Q: A lone tryptophan sits among acidic side chains at this site on UPF0473 protein stu1961. What does such a surface ask of a minibinder?

The target sequence: MSHNHDHNHDHEVITLVDEQGNETLFEILLTIDGREEFGKNYVLLVPAGAEEDADGEIEIQAYSFTENEDGTEGDLQPIPEDSDAEWDMIEEVFNSFIDEN

The starting binder: SYYYLVLVRYAVRDPNDPDKVTIRMLLFRWDAEVESIEELLERVRSTIRERMRERYGVELSDEEIEEIMSKARIRVKIVEAPLQ

Modelled complex:
């Protein structure tokens, strides 16, 4: 999976392209510095233009990434289902993030 | 007043590539005084079914949705709702 960074205003938006060529715009909800504990950073994404529906469910996707040798951000990588420690950390940070709303 | 935020992490297997598993998280708002836990879980099932239809064009069988639900991780957090 590849991604492109398109920055719009103060809310960052990126495009993810799947192997079939489908493009979807996502808004970056937050990034997590996991370098000390896991050697990676993480990003949580929601579909761009998703409204907060009162009923509502919001779908969130999480990926990891590392910094390339030249200082640029590496490609987003899936987080394995069985990476329990990573998922526990992500969920805890997300829960703290929504407390600050 | 109070409501709950319910975070559901579930895994779906790509029907076109069984070696591909994707992880998704859903955030629901839940008022336990109005909606039972069973009703909430049915909303979760319905949402997952809808996402599978949207992404892959497939309708999950009852067995498939229950397998997903049995492996899902659910976290619940109480939130004090401001009066507005």

A: Every structure and outcome here is predicted, and none comes from a binding measurement. The binder's second strand pairs with the target's backbone at Ile58 and Ile60, while its side chains reach the target helix bearing Trp87 and Phe94. Each step mutates the parent, meaning the best binder so far.

Q: Binder Arg24, on that strand, lies against target Glu59 and Gln61 and forms a salt bridge with the glutamate. What does R24N do?

A: Predicted binding is far weaker, so the parent stays. No reliable pose emerges. Losing the charge pair may be too costly in this background.

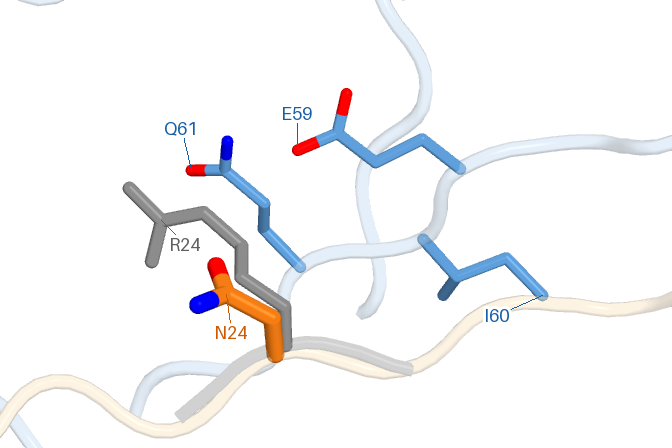
R24N beside target Glu59, Ile60 and Gln61, with the old side chain gray, the new one orange and target residues blue. These views use one predicted model apiece and draw its polar contacts as dashes; some don't hold up in repeat predictions, and the text doesn't count them.

Q: And R75A, which removes a third-strand arginine paired with target Asp88 and Glu91?

A: The modelled interface deteriorates, and the mutation is dropped. Alanine only grazes Glu91. Binder Met25 gains contact with target Trp87, but that apparently cannot replace the salt bridges.

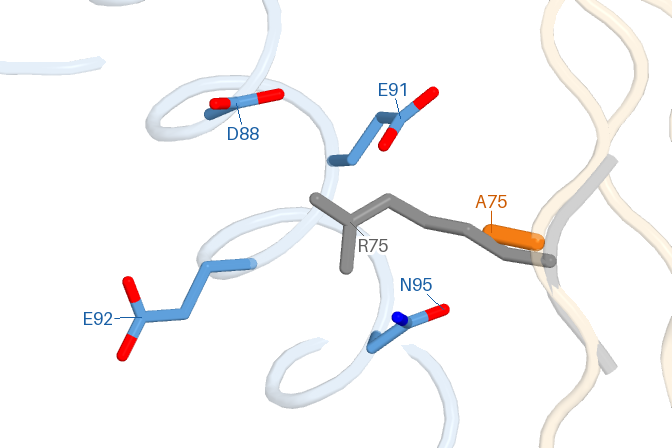
R75A with target Asp88, Glu91, Glu92 and Asn95.

Q: In a binder loop, Lys20 pairs with target Glu19. How does K20R fare?

A: It gives much weaker predicted binding and is discarded. The charge is unchanged, and with no dependable pose, the cause is unclear.

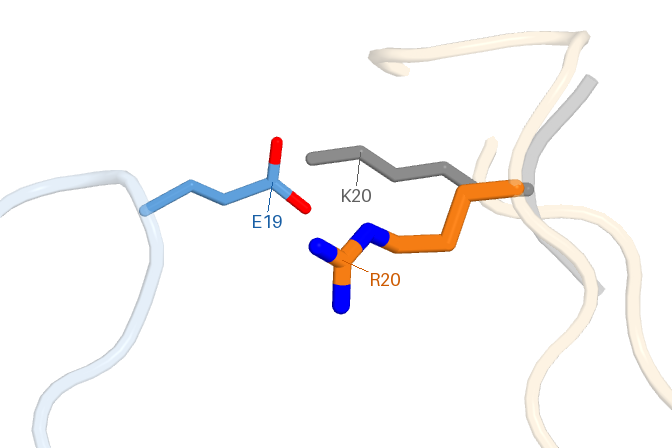
K20R near target Glu19.

Q: Binder Leu27, on the second strand, shares a backbone hydrogen bond with target Ile58 and touches target Phe94. What about L27F?

A: The modelled interface improves, making this the new parent. The ring keeps those contacts and reaches target Ile98, probably covering the hydrophobic patch more fully. Binder Met25 also shifts from target Leu44 to Trp87 and Ile90.

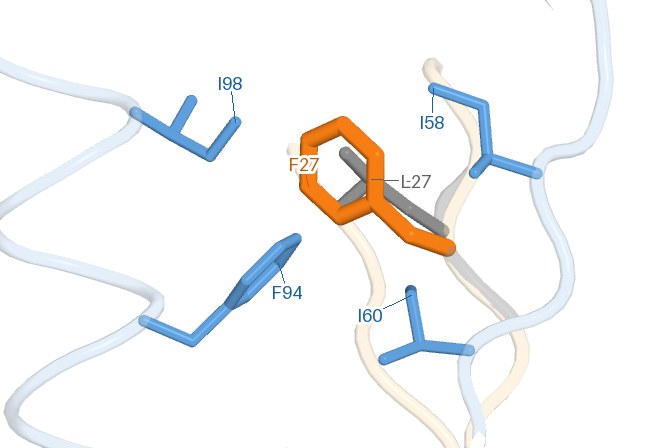
L27F among target Ile58, Ile60, Phe94 and Ile98.

Q: R51Y replaces a first-helix arginine that bridges to target Glu57 and Glu59. What follows?

A: Predicted binding is about the same, and the parent is kept. Tyrosine finds no lasting contact. A new salt bridge from binder Arg13 to target Glu81 may offset the loss.

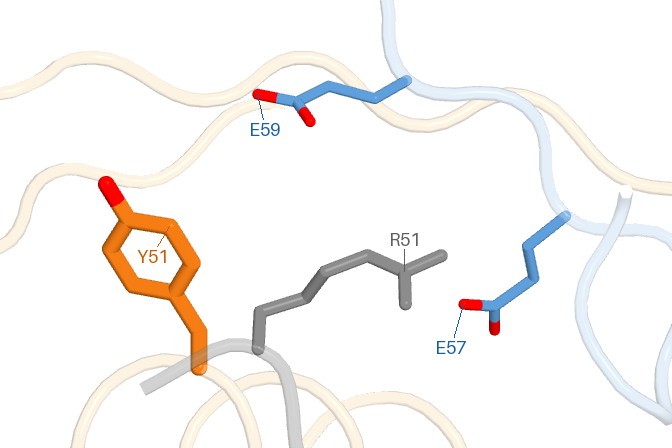
R51Y with target Glu57 and Glu59.

Q: On the binder's first strand, Leu5 just brushes target Ile98. What happens with L5N?

A: Predicted binding is stronger, and Asn5 joins Phe27 in the parent. Its amide hydrogen-bonds to target Asp99, which suggests that a polar group makes better use of this rim of the hydrophobic patch.

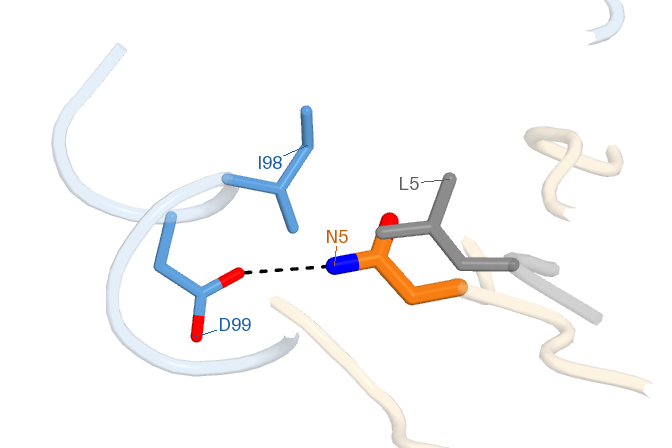
L5N beside target Ile98 and Asp99.

Q: What if F27N takes away the ring resting on target Phe94 and Ile98?

A: The modelled interface holds about level, so Phe27 stays. Asparagine keeps the backbone bond and the Phe94 contact but loses Ile98, and binder Asn5 lets go of target Asp99. A new backbone bond between binder Arg29 and target Asp55 may compensate.

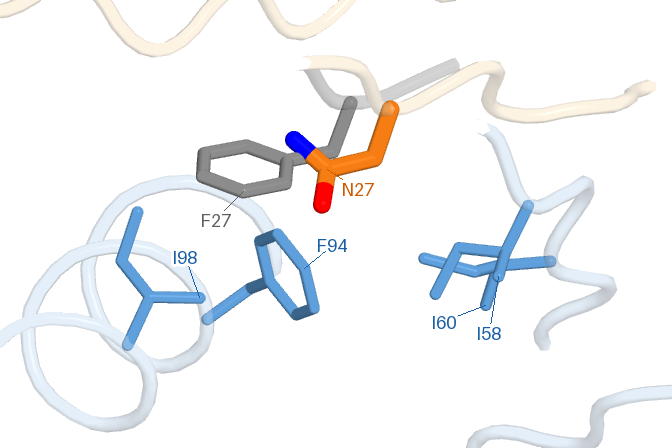
F27N among target Ile58, Ile60, Phe94 and Ile98.

Q: Binder Arg55, in the first helix, pairs with target Glu59. Does R55Q change anything?

A: Predicted binding hardly moves, and the parent stands. Glutamine has no steady partner, so that salt bridge appears dispensable here.

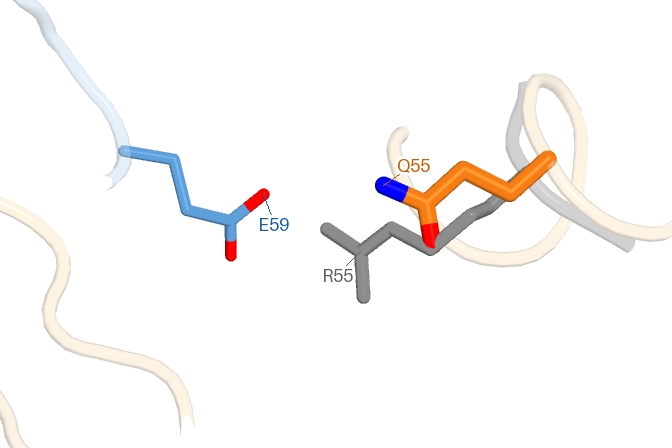
R55Q near target Glu59.

Q: And K77T, where the third-strand lysine pairs with target Asp99?

A: There is little change in predicted binding, and the mutation is left behind. Threonine merely skims target Asn95. The lost pair may be worth little, as is common for charges exposed to water.

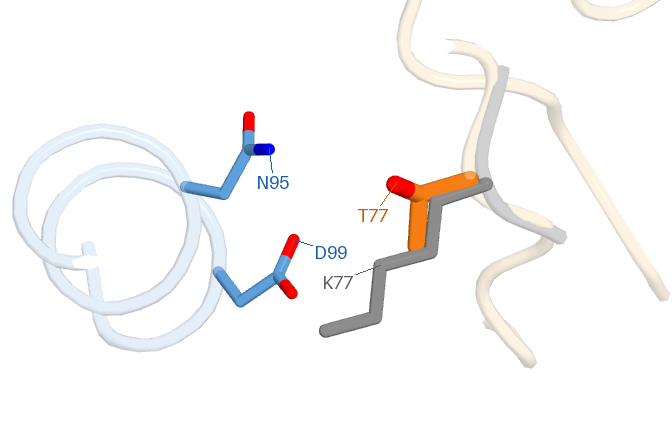
K77T with target Asn95 and Asp99.

Q: F27V puts valine in place of the ring on target Phe94 and Ile98. How does that step go?

A: The modelled interface deteriorates sharply, and Phe27 remains. Valine keeps the backbone bond and Phe94 while losing Ile98, much as the tolerated asparagine does. Binder Arg43 also loses its bridge to target Glu57, but the contacts do not clearly explain so large a gap.

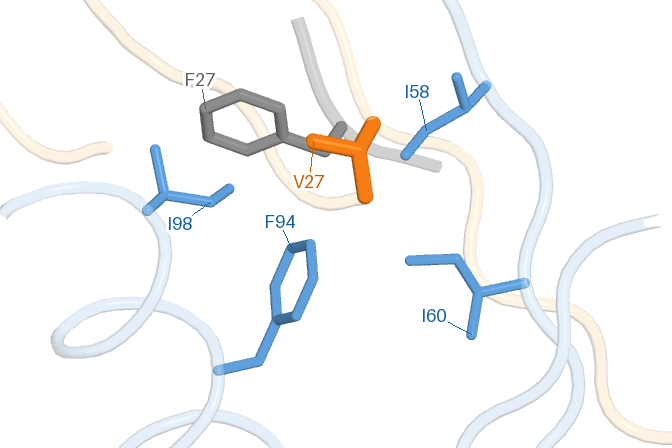
F27V among target Ile58, Ile60, Phe94 and Ile98.

Q: Binder Asp19 sits in a loop with no regular target partner. What does D19S bring?

A: Predicted binding is essentially unchanged, and the parent carries on. Serine makes no stable contact either, which probably explains the indifference.

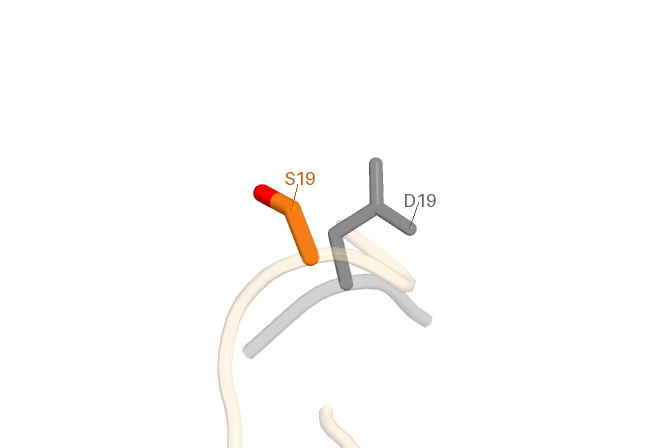
D19S, with no target residue near enough to draw.

Q: The next step combines Y10H, R24L, F27V and F28E. In the parent, Tyr10 hydrogen-bonds to target Glu59, Arg24 touches target Glu59 and Gln61, Phe27 covers target Phe94 and Ile98, and Phe28 meets target Glu57. What is the result?

A: Far weaker binding is predicted, and the set is dropped. The binder cannot be placed with confidence. Glu28 might repel target Glu57, and F27V is already costly alone, but the blame cannot be apportioned.

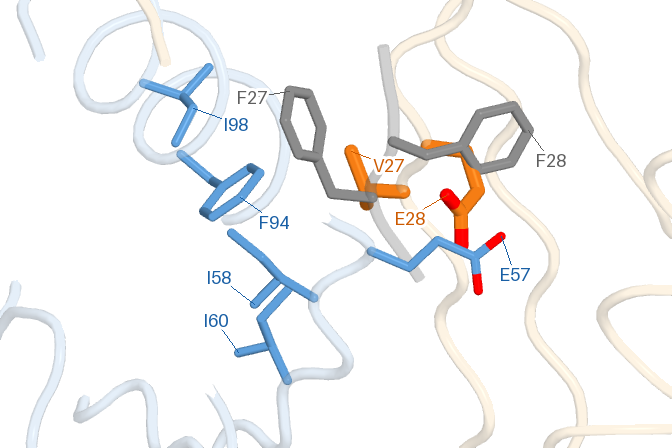
F27V and F28E, overlaid on the parent's pose, with target Glu57, Ile58, Phe94 and Ile98.

Q: Binder Leu26, on the second strand, lightly touches target Glu57 and Ile58. What about L26V?

A: The modelled interface is comparable, so leucine stays. Valine settles against Glu57, while binder Arg9 loses its bridge to target Glu91 and binder Tyr10 its bond to target Glu59. Gains and losses may cancel.

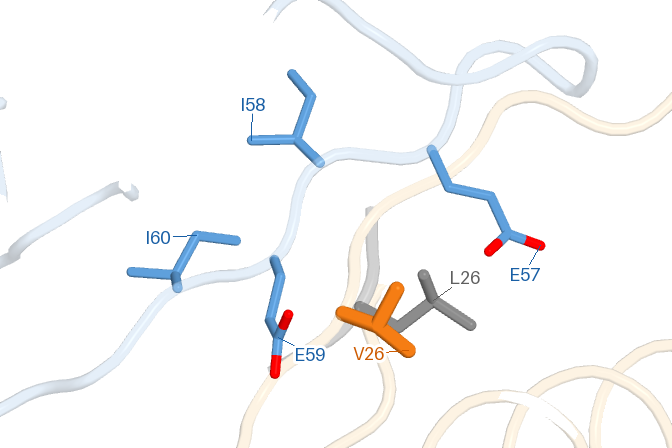
L26V along target Glu57, Ile58, Glu59 and Ile60.

Q: Now I23V, R24N, M25L and R51Y come together. Binder Ile23 touches target Glu81 and Trp87, binder Met25 lies among target Ile60, Trp87, Ile90 and Phe94, and both arginines contact target Glu59. How do they fare?

A: The modelled interface improves, and all four enter the parent. Val23 keeps isoleucine's partners, Asn24 hydrogen-bonds to target Gln61, and Tyr51 makes only glancing contact. Leu25 retains the backbone bond to target Ile60 and nestles against Ile60, Trp87 and Glu91. Binder Arg9 and Arg13 gain bridges to target Asp88 and Glu81, respectively.

In earlier parents, R24N alone is very damaging and R51Y neutral, so context seems to matter. No single mutation can take the credit.

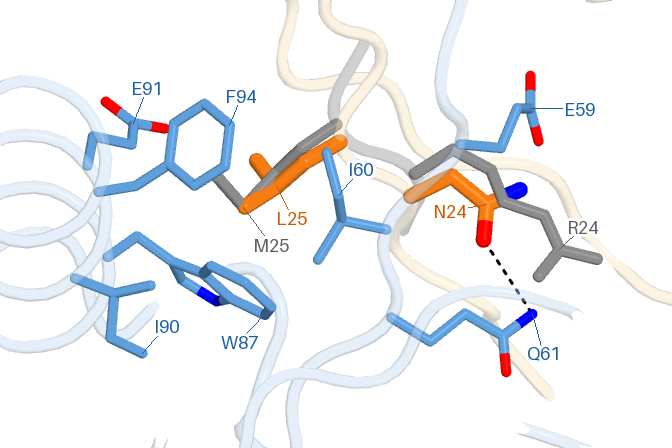
M25L and R24N with target Glu59, Ile60, Gln61, Trp87, Ile90, Glu91 and Phe94.

Q: Lys71, in the binder's second helix, has no persistent target contact. What does K71R do?

A: It leaves predicted binding much as it is and is not adopted. Arginine reaches target Glu81 as binder Arg13 loses that same partner, so this may simply trade one bridge for another.

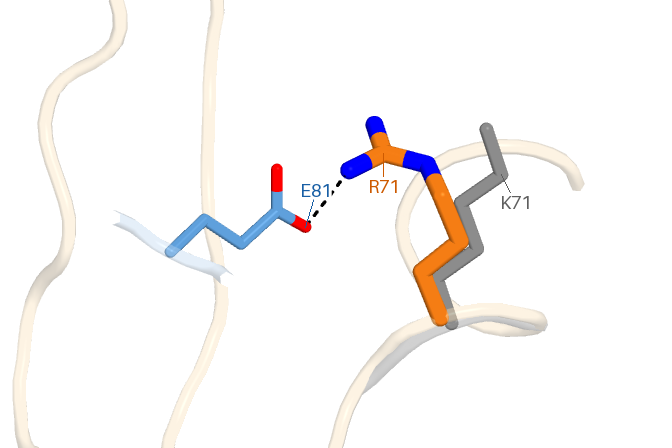
K71R near target Glu81.

Q: What of D14E, V23T, N24S and F27L together? In the parent, loop residue Asp14 sits near the like-charged target Glu19, Val23 touches target Glu81 and Trp87, Asn24 bonds to target Gln61, and Phe27 meets target Ile58, Phe94 and Ile98.

A: Predicted binding becomes much weaker, and the parent is retained. Glu14 has no steady contact, Thr23 keeps only Trp87, Ser24 switches to target Glu59, and Leu27 keeps the ring's partners. The binder's links from Asn5, Arg9 and Arg13 to target Asp99, Asp88 and Glu81 disappear. Those losses may contribute, as may a polar threonine against tryptophan, but the effects cannot be separated.

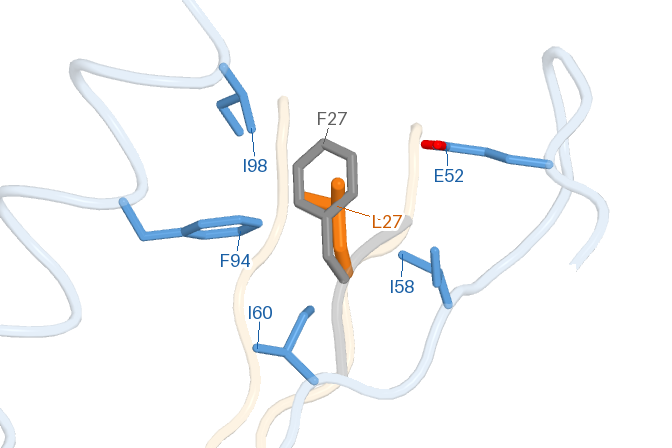
F27L with target Glu52, Ile58, Ile60, Phe94 and Ile98.

Q: Which design comes out best overall?

A: The one carrying L5N, I23V, R24N, M25L, L27F and R51Y. Its predicted binding is far stronger than the starting binder's, and its interface is modelled with confidence.

Its sequence: SYYYNVLVRYAVRDPNDPDKVTVNLLFFRWDAEVESIEELLERVRSTIREYMRERYGVELSDEEIEEIMSKARIRVKIVEAPLQ

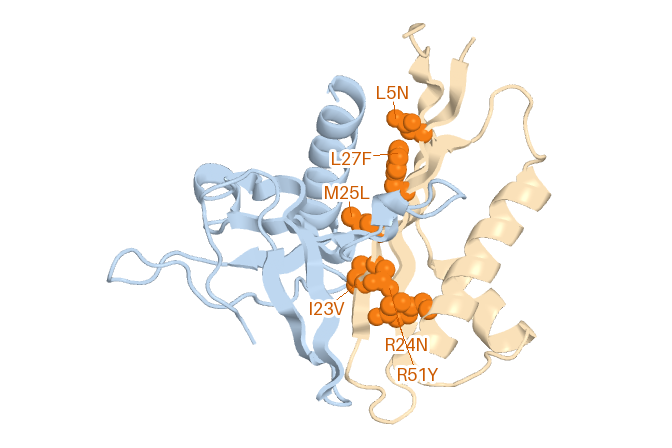
The whole final complex, with the target pale blue, the binder pale orange and side chains that differ from the start as orange spheres.

Q: So what does this target want from a binder?

A: The predictions favor a strand that pairs with target Ile58 and Ile60 and presents hydrophobic side chains to the target helix. That means aliphatic residues at binder positions 23 and 25 against target Trp87, and phenylalanine at 27 against target Phe94 and Ile98, although asparagine is tolerated there.

Around that core they favor binder Asn5 bonding to target Asp99, and arginines facing the acids, especially binder Arg75 at target Asp88 and Glu91. The binder's charges at 51, 55 and 77 each appear expendable. They argue against valine at binder position 27, alanine at 75, arginine at 20, and asparagine at 24 introduced alone into the starting design.